The target is a LytR/AlgR family response regulator transcription factor from Actinomycetes, possibly just one domain of it: MNAAVDYPQTAPASLRVLAVDDEPPALDELAFLLRADPRVAKVTTATDATEALRVLRDTDVDAVFLDIRMPGLDGMELARLLARFAKPPAIVFVTAYDDRAAEAFDLGVTDYVRKPVQADRVAESLRRG

The starting binder is a 68-residue minibinder: MSERELEIRIETKEALQESEEEIYEILKAKYPGASEEEIDEIWDEIYEILEEIYEKRLLELLEEEEEQ

A model of the two together, with the target as the first chain:
């Protein structure tokens, strides 16, 4: 049904995406959905905020898909740091929790996606970012 | 290099310094059993990474401005 979007007829895949979640099954599922989208050229994964920051240091990232609840620095705290960069990446929260949506809105994040994640919801987030 | 580049670096550095206390208190709350020395070590690692990211993103911004 999405024939019009499955050949990004305008360009090859270009988005470089970082997915962050401390639960490996959730991270693997999100990474799979992202890699299946024709706009995505690369997906890198991280299991905590420090690893995510190392990826941002070492590679180019256009968008970060980020779980809120993580040990150490959590996803909201990480998003606040990212938002202060001179050229911040697009931020999409993907989380089982929706009690932080107002705070996410105040940060100006691109999207706020409730788990369990579905392919068409991921595709919509990528169109926004 | 440029005066604009220098101003952006200074502003980025000031923004990182403004975040330092907030993040330090967050780390203390997230690791209540950790000593101040352990928190300092975690913060030092994070600060080094953040500084490198700020510099990379600043350079990207300046390169975009030169293309115009």
């Amino acid at each position: 049904m999405n024939a019009a979007v499955d050949y990004p007829q305008t360009a090859p895949a270009s988005l470089r995406v970082l997915a962050v979640d401390d639960e490996p099954p959730a991270l693997d599922e999100l990474a799979f959905l992202l890699r299946a989208d024709p706009r995505v050229a690369k997906v890198t994964t991280a299991t905590d905020a420090t690893e995510a920051l190392r990826v941002l240091r070492d590679t180019d990232v256009d968008a970060v898909f980020l779980d809120i609840r993580m040990p150490g620095l959590d996803g909201m705290e990480l998003a606040r740091l990212l938002a202060r960069f001179a050229k911040p990446p697009a931020i999409v929260f993907v989380t089982a929790y929706d009690d932080r949506a107002a705070e996410a809105f105040d940060l100006g994040v691109t999207d706020y996606v409730r788990k369990p994640v579905q392919a068409d919801r991921v595709a919509e987030s990528l169109r926004r970012g | 290099m440029s005066e604009r580049e220098l101003e952006i670096r200074i502003e980025t550095k000031e923004a990182l310094q403004e975040s330092e206390e907030e993040i330090y208190e967050i780390l203390k709350a997230k690791y209540p059993g950790a000593s101040e020395e352990e928190i300092d070590e975690i913060w030092d690692e994070i600060y080094e990474i953040l500084e490198e990211i700020y510099e990379k993103r600043l350079l990207e911004l300046l390169e975009e401005e030169e293309e115009q």

The site spans two helical stretches of the target, one including Thr50, Leu53, Arg54 and Arg57, the other Glu77, Arg80, Leu81 and Arg84. Nearby loops carry Asp60, Leu73, Phe85 and Lys87. Every structure and binding change here is computed by a model that assesses predicted interfaces, and none is measured. At the outset, the model cannot place the binder with confidence.

Trial 1, E45A in the binder's second helix, is predicted to impair binding. The swap trims an acidic side chain to a methyl group, but neither version docks reliably, so no contact can explain the result. Glu45 stays.

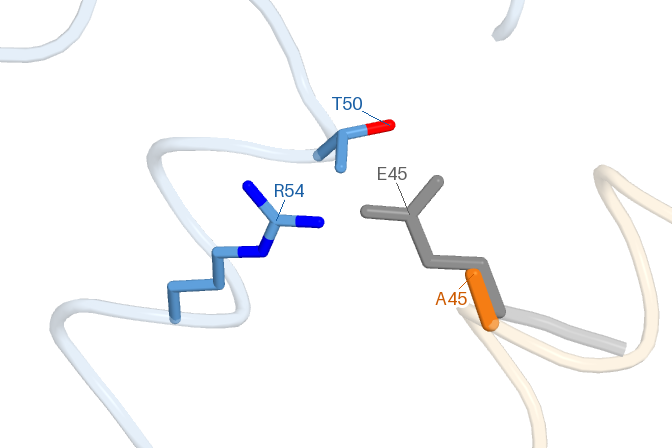
E45A near the target's Thr50 and Arg54, with the old side chain gray, the new one orange and target residues blue. Here and below, any dashes link polar atoms that lie close in one sampled model; the text counts only contacts that most of the models share.

Trial 2, E67A at the end of the second helix, comes out ahead in the prediction. The binder now settles into a pose, although Ala67 makes no lasting contact with the target. The effect is presumably indirect, perhaps through alanine's preference for helices. This becomes the best design so far.

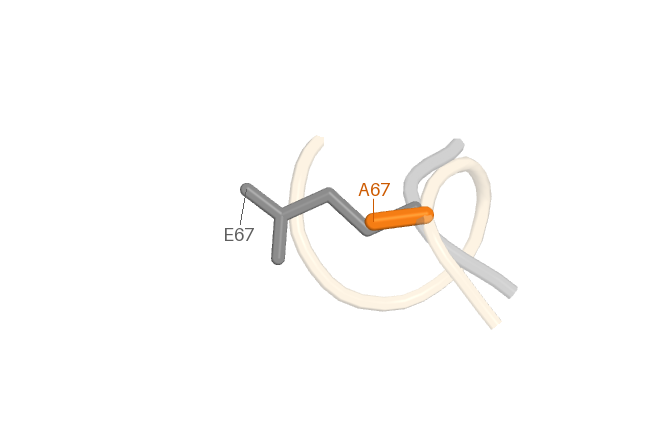
E67A, with no target residue near enough to draw.

Trial 3, I49V+E64N, brings a large predicted loss. Both positions lie in the second helix, where Ile49 rests against the target's Leu53, Arg54 and Arg57, and Glu64 forms a salt bridge with its Lys87. Valine is shorter, asparagine is uncharged, and the variant has no reliable pose. Either change could be responsible, and neither is kept.

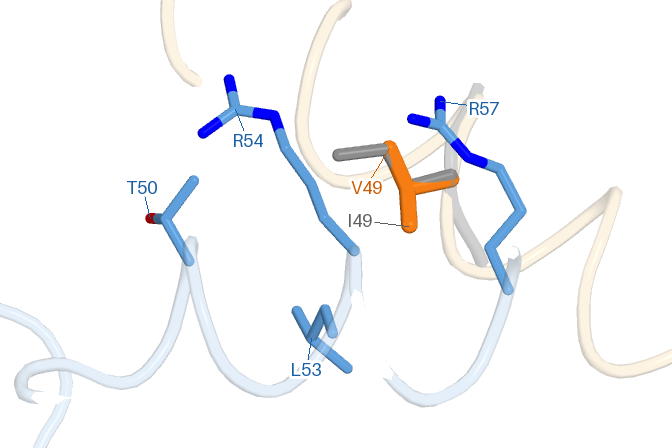
I49V beside the target's Thr50, Leu53, Arg54 and Arg57.

Trial 4, R57H in the second helix, is predicted to improve binding. The binder's arginine lay against the target's Lys87 and hydrogen-bonded to the backbone there and at Val61. Histidine gives up the Val61 bond, keeps the Lys87 contacts and adds packing against Phe85. A compact, mostly neutral ring may suit this aromatic and basic spot better than a long cation. The binder also gains salt bridges from Lys56 to the target's Asp60 and from Glu60 to its Lys87, which Leu61 now meets too. His57 is carried forward.

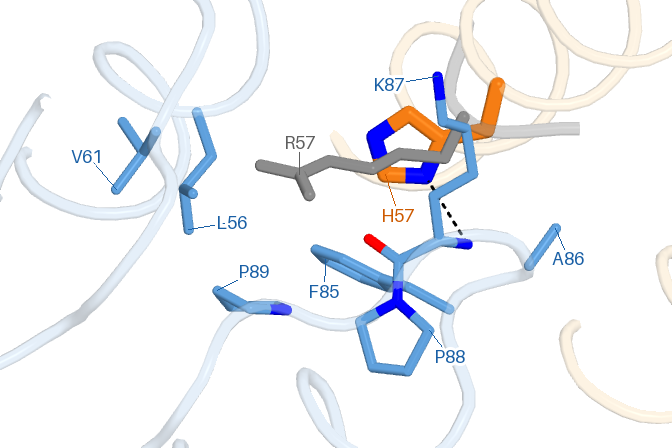
R57H among target residues including Val61, Phe85 and Lys87.

In trial 5, E18L+S19D in the first helix, predicted affinity is much lower. The binder's Glu18 grazed the target's Arg84, and Ser19 hydrogen-bonded to it. After the swaps the model finds no dependable pose. Moving the acid one position along may spoil the polar fit around that arginine, and the pair is dropped.

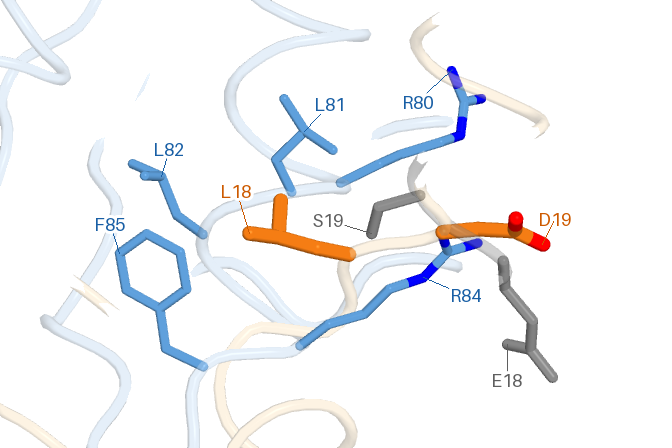
E18L+S19D laid onto the earlier design's pose, near the target's Arg80, Leu81 and Arg84.

Trial 6, E14R+I23V in the first helix, yields a large predicted gain. Position 14 has no stable target contact with either charge, and Val23 sits against the target's Leu81 just as isoleucine did. Elsewhere, the binder's Glu22 gains a salt bridge to Arg80 and its Glu60 packs against Lys87, while Leu50 leaves the target's Phe85 and His57 loses its backbone hydrogen bond. The helix may be seated a little differently, but neither swap can be credited alone. Both join the best design so far.

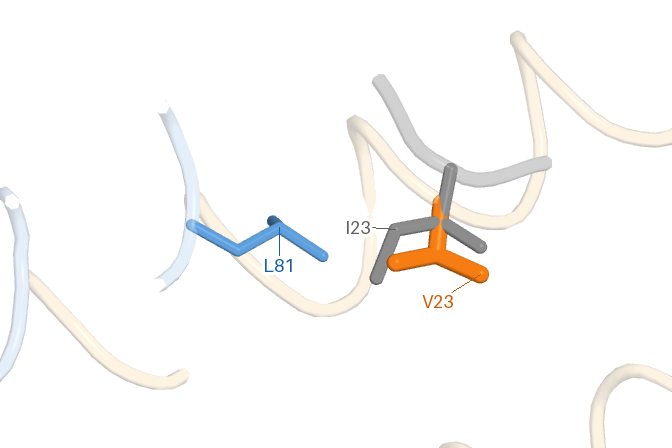
I23V against the target's Leu81.

Trial 7, E52G+E60I in the second helix, gives higher predicted affinity. Both glutamates give up salt bridges, Glu52 with the target's Arg57 and Glu60 with its Lys87, and their replacements only brush those residues. However, Glu60 also sat close to the target's Asp60, so removing it may relieve repulsion between like charges. The binder's Leu50 returns to Phe85, and its Leu61 adds contact with Ala86. Both swaps are kept.

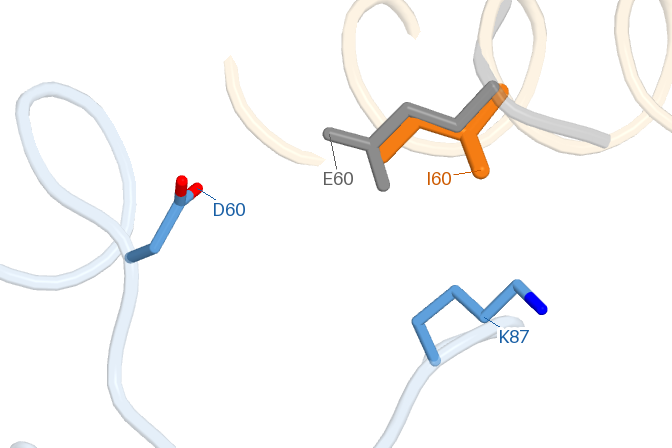
E60I near the target's Asp60 and Lys87.

Trial 8, A15K in the first helix, leaves predicted binding about level. Alanine scarcely reached the target's Arg84, whereas lysine lies against it. The added packing may be offset by bringing positive charges together. Ala15 remains.

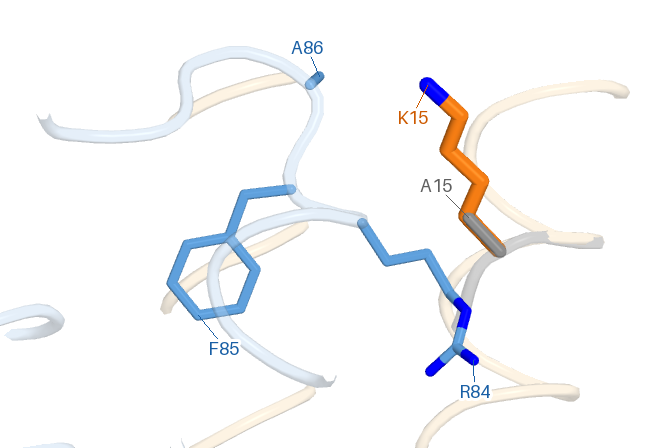
A15K near the target's Arg84, Phe85 and Ala86.

Trial 9, L6R+D44N, with one swap in each helix, falls far behind in the prediction. Neither position holds a target contact before or after. The binder loses the salt bridge from Glu22 to the target's Arg80 and the packing of Leu61 against Ala86, though His57 and Ile60 engage Lys87 more. The contacts do not readily explain so large an effect, which might arise within the binder's own fold. The swaps are discarded.

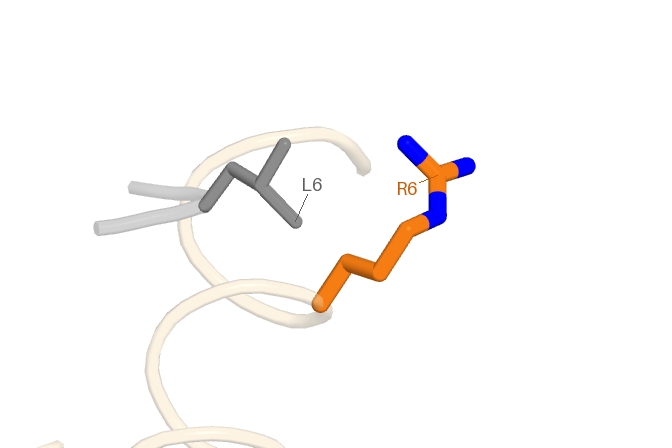
L6R with the old binder laid onto the new pose and no target residue near enough to draw.

Trial 10, I26V+L61Q, is predicted to impair binding severely. In the first helix, Val26 keeps isoleucine's contacts with the target's Leu73 and Glu77, and Val23 now reaches Leu73 as well. In the second, Gln61 only skims the target's Ala86 and Lys87, where leucine was well seated. That points toward the loss of nonpolar packing at position 61, though this pair alone cannot establish it. Neither swap is retained.

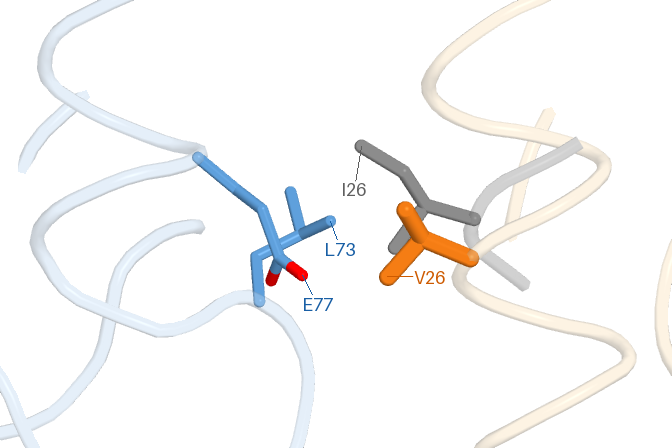
I26V beside the target's Leu73 and Glu77.

Trial 11, E41A+G52D in the second helix, makes little difference to predicted affinity. Position 41 stays clear of the target. Asp52 restores packing and a salt bridge with the target's Arg57, yet the design gains nothing overall and the pair is set aside.

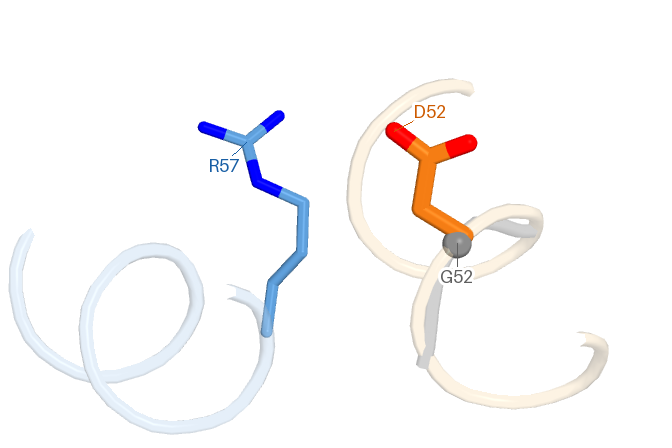
G52D next to the target's Arg57.

Trial 12, A15K+I26V in the first helix, comes out roughly even in the prediction. Lys15 again meets the target's Arg84, and Val26 holds Leu73 and Glu77. The binder's Tyr31 gains contact with the target's Gly72, while Leu50 and Leu61 slip off Phe85 and Lys87, respectively. Since A15K alone was neutral, valine appears acceptable at position 26, making L61Q the likelier cause in trial 10. The best design so far is unchanged.

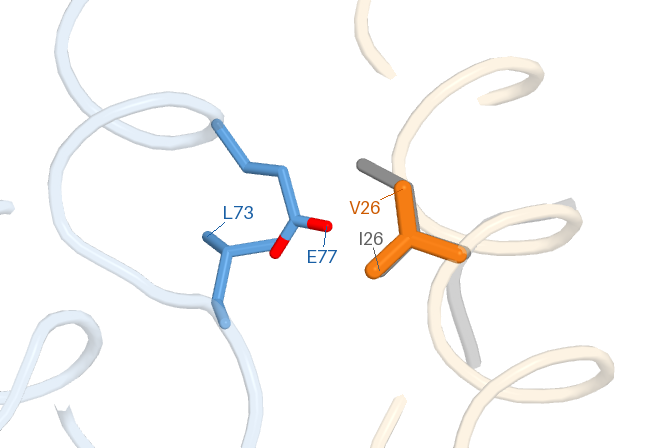
I26V, here accompanied by A15K, with the target's Leu73 and Glu77.

Trial 13, E45L+L50Q in the second helix, produces a steep predicted loss. The binder's Glu45 lay against the target's Thr50 and paired with Arg54, while its Leu50 contacted Leu53 and Phe85. The swaps remove a matched charge and put a polar group on a hydrophobic patch, and the pose becomes uncertain. Either could matter, and the setback from E45A fits a role for the acid. Both original residues stay.

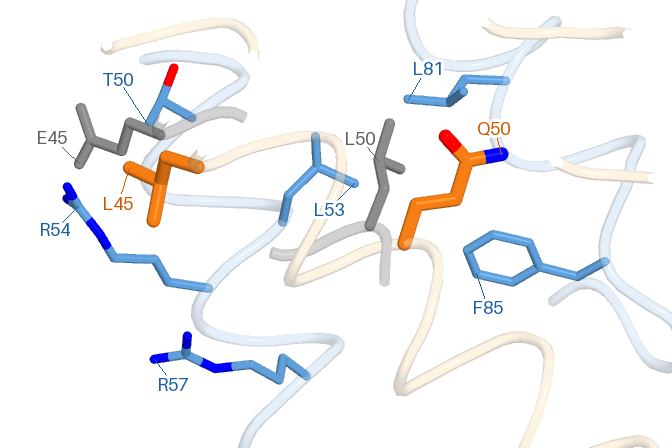
E45L+L50Q facing the target's Thr50, Leu53, Arg54 and Phe85.

With trial 14, I53R+L61I in the second helix, predicted affinity is far lower. The binder's Ile53 nestled among the target's Leu53, Leu56, Arg57 and Phe85, and its Leu61 covered Ala86 and Lys87. The variant cannot be placed confidently. Arginine is plausibly a poor fit in a greasy hollow bordered by another arginine, but the altered branching at position 61 could also contribute. The pair is not kept.

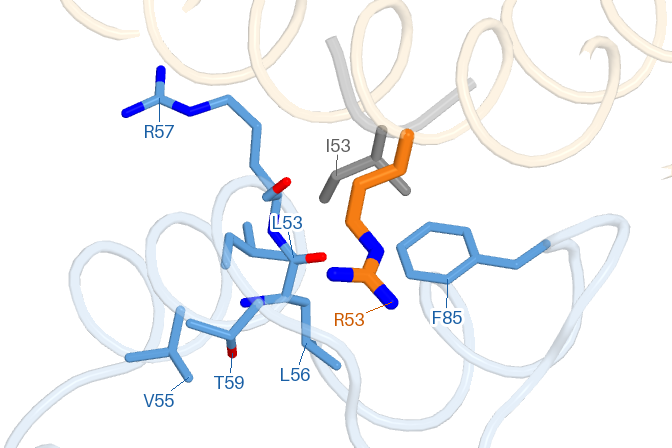
I53R laid onto the earlier design's pose, among target residues including Leu53, Leu56, Arg57 and Phe85.

Trial 15, Y31I+E64Y, lands well behind in the prediction. Tyr31, in the binder's loop, had only glancing contact with the target's Gly72, while Glu64 in the second helix paired with Lys87. No trustworthy pose remains, and the swaps are dropped. As in trial 3, losing Glu64 accompanies losing the pose, which suggests its charge matters, although both trials include another swap.

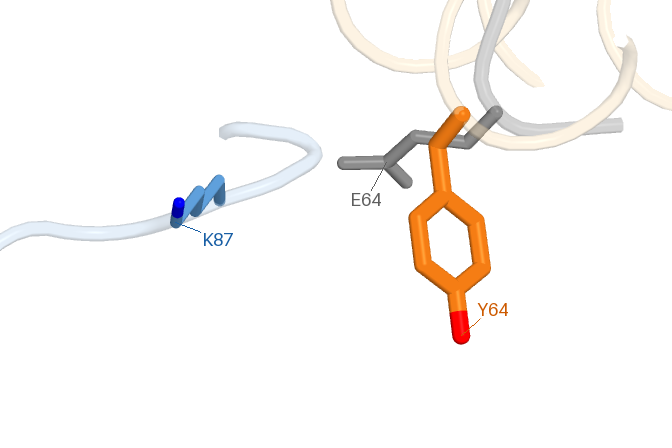
E64Y near the target's Lys87.

Trial 16, G52D alone in the second helix, leaves predicted binding essentially unchanged. Aspartate again packs and pairs with the target's Arg57, which glycine hardly reaches. An exposed salt bridge may only repay the cost of shedding water from its charges. Gly52 stays, and the result hints that the gain in trial 7 owed more to E60I.

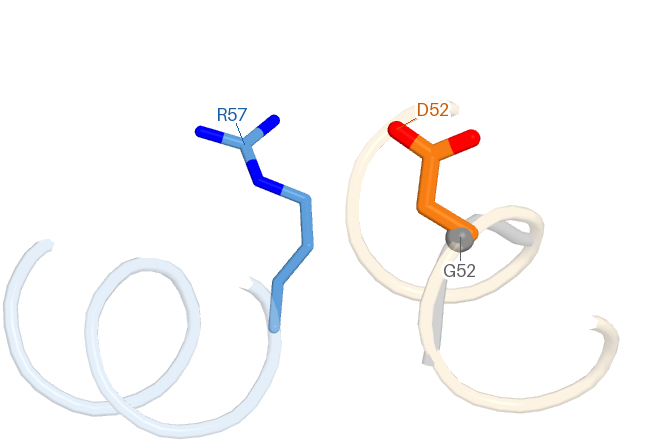
G52D on its own, beside the target's Arg57.

The best design overall comes from trial 7 and carries E14R+I23V+E52G+R57H+E60I+E67A. It is far ahead of the start in predicted affinity and has a confidently modelled interface: MSERELEIRIETKRALQESEEEVYEILKAKYPGASEEEIDEIWDEIYEILEGIYEKHLLILLEEEEAQ

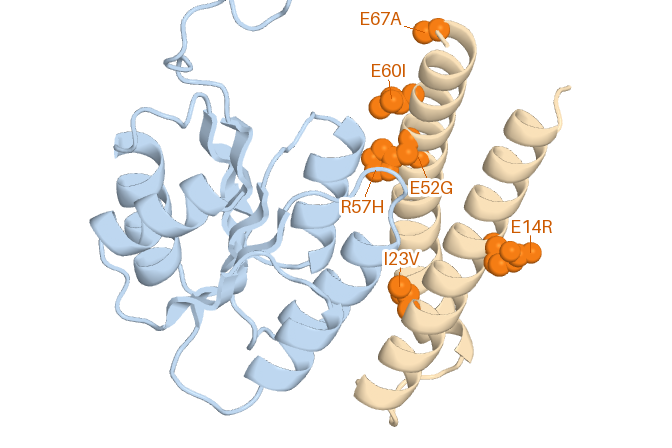
The whole final complex, with the target pale blue, the binder pale orange and side chains that differ from the start as orange spheres.

For this target, the predictions favor a nonpolar center edged with complementary charges. The binder's Ile49, Leu50, Ile53 and Tyr54 cover the target patch formed by Leu53, Leu56 and Phe85, with His57 and Leu61 extending the packing toward Lys87. Histidine is preferred to arginine at binder position 57. In the first helix, medium-sized nonpolar residues at 23 and 26 meet the target's Leu81 and Leu73, and valine seems sufficient at either.

Around the edge, the modelled interface pairs binder acids with target bases: Glu18 with Arg84, Glu22 with Arg80 and Arg84, Glu45 with Arg54, and Glu64 with Lys87. The binder's Lys30 answers the target's Asp74 and Glu77, and its Lys56 answers Asp60, though neither lysine was varied.

The predictions argue against polar or charged residues at binder positions 50, 53 and 61, against removing the acids at 18, 45 and 64, and against an acid at 60, near the target's Asp60. Most of these cautions are inferred from paired swaps. Extra contact at 15 or 52 brings no predicted benefit, while changes away from the interface can shift predicted binding in either direction.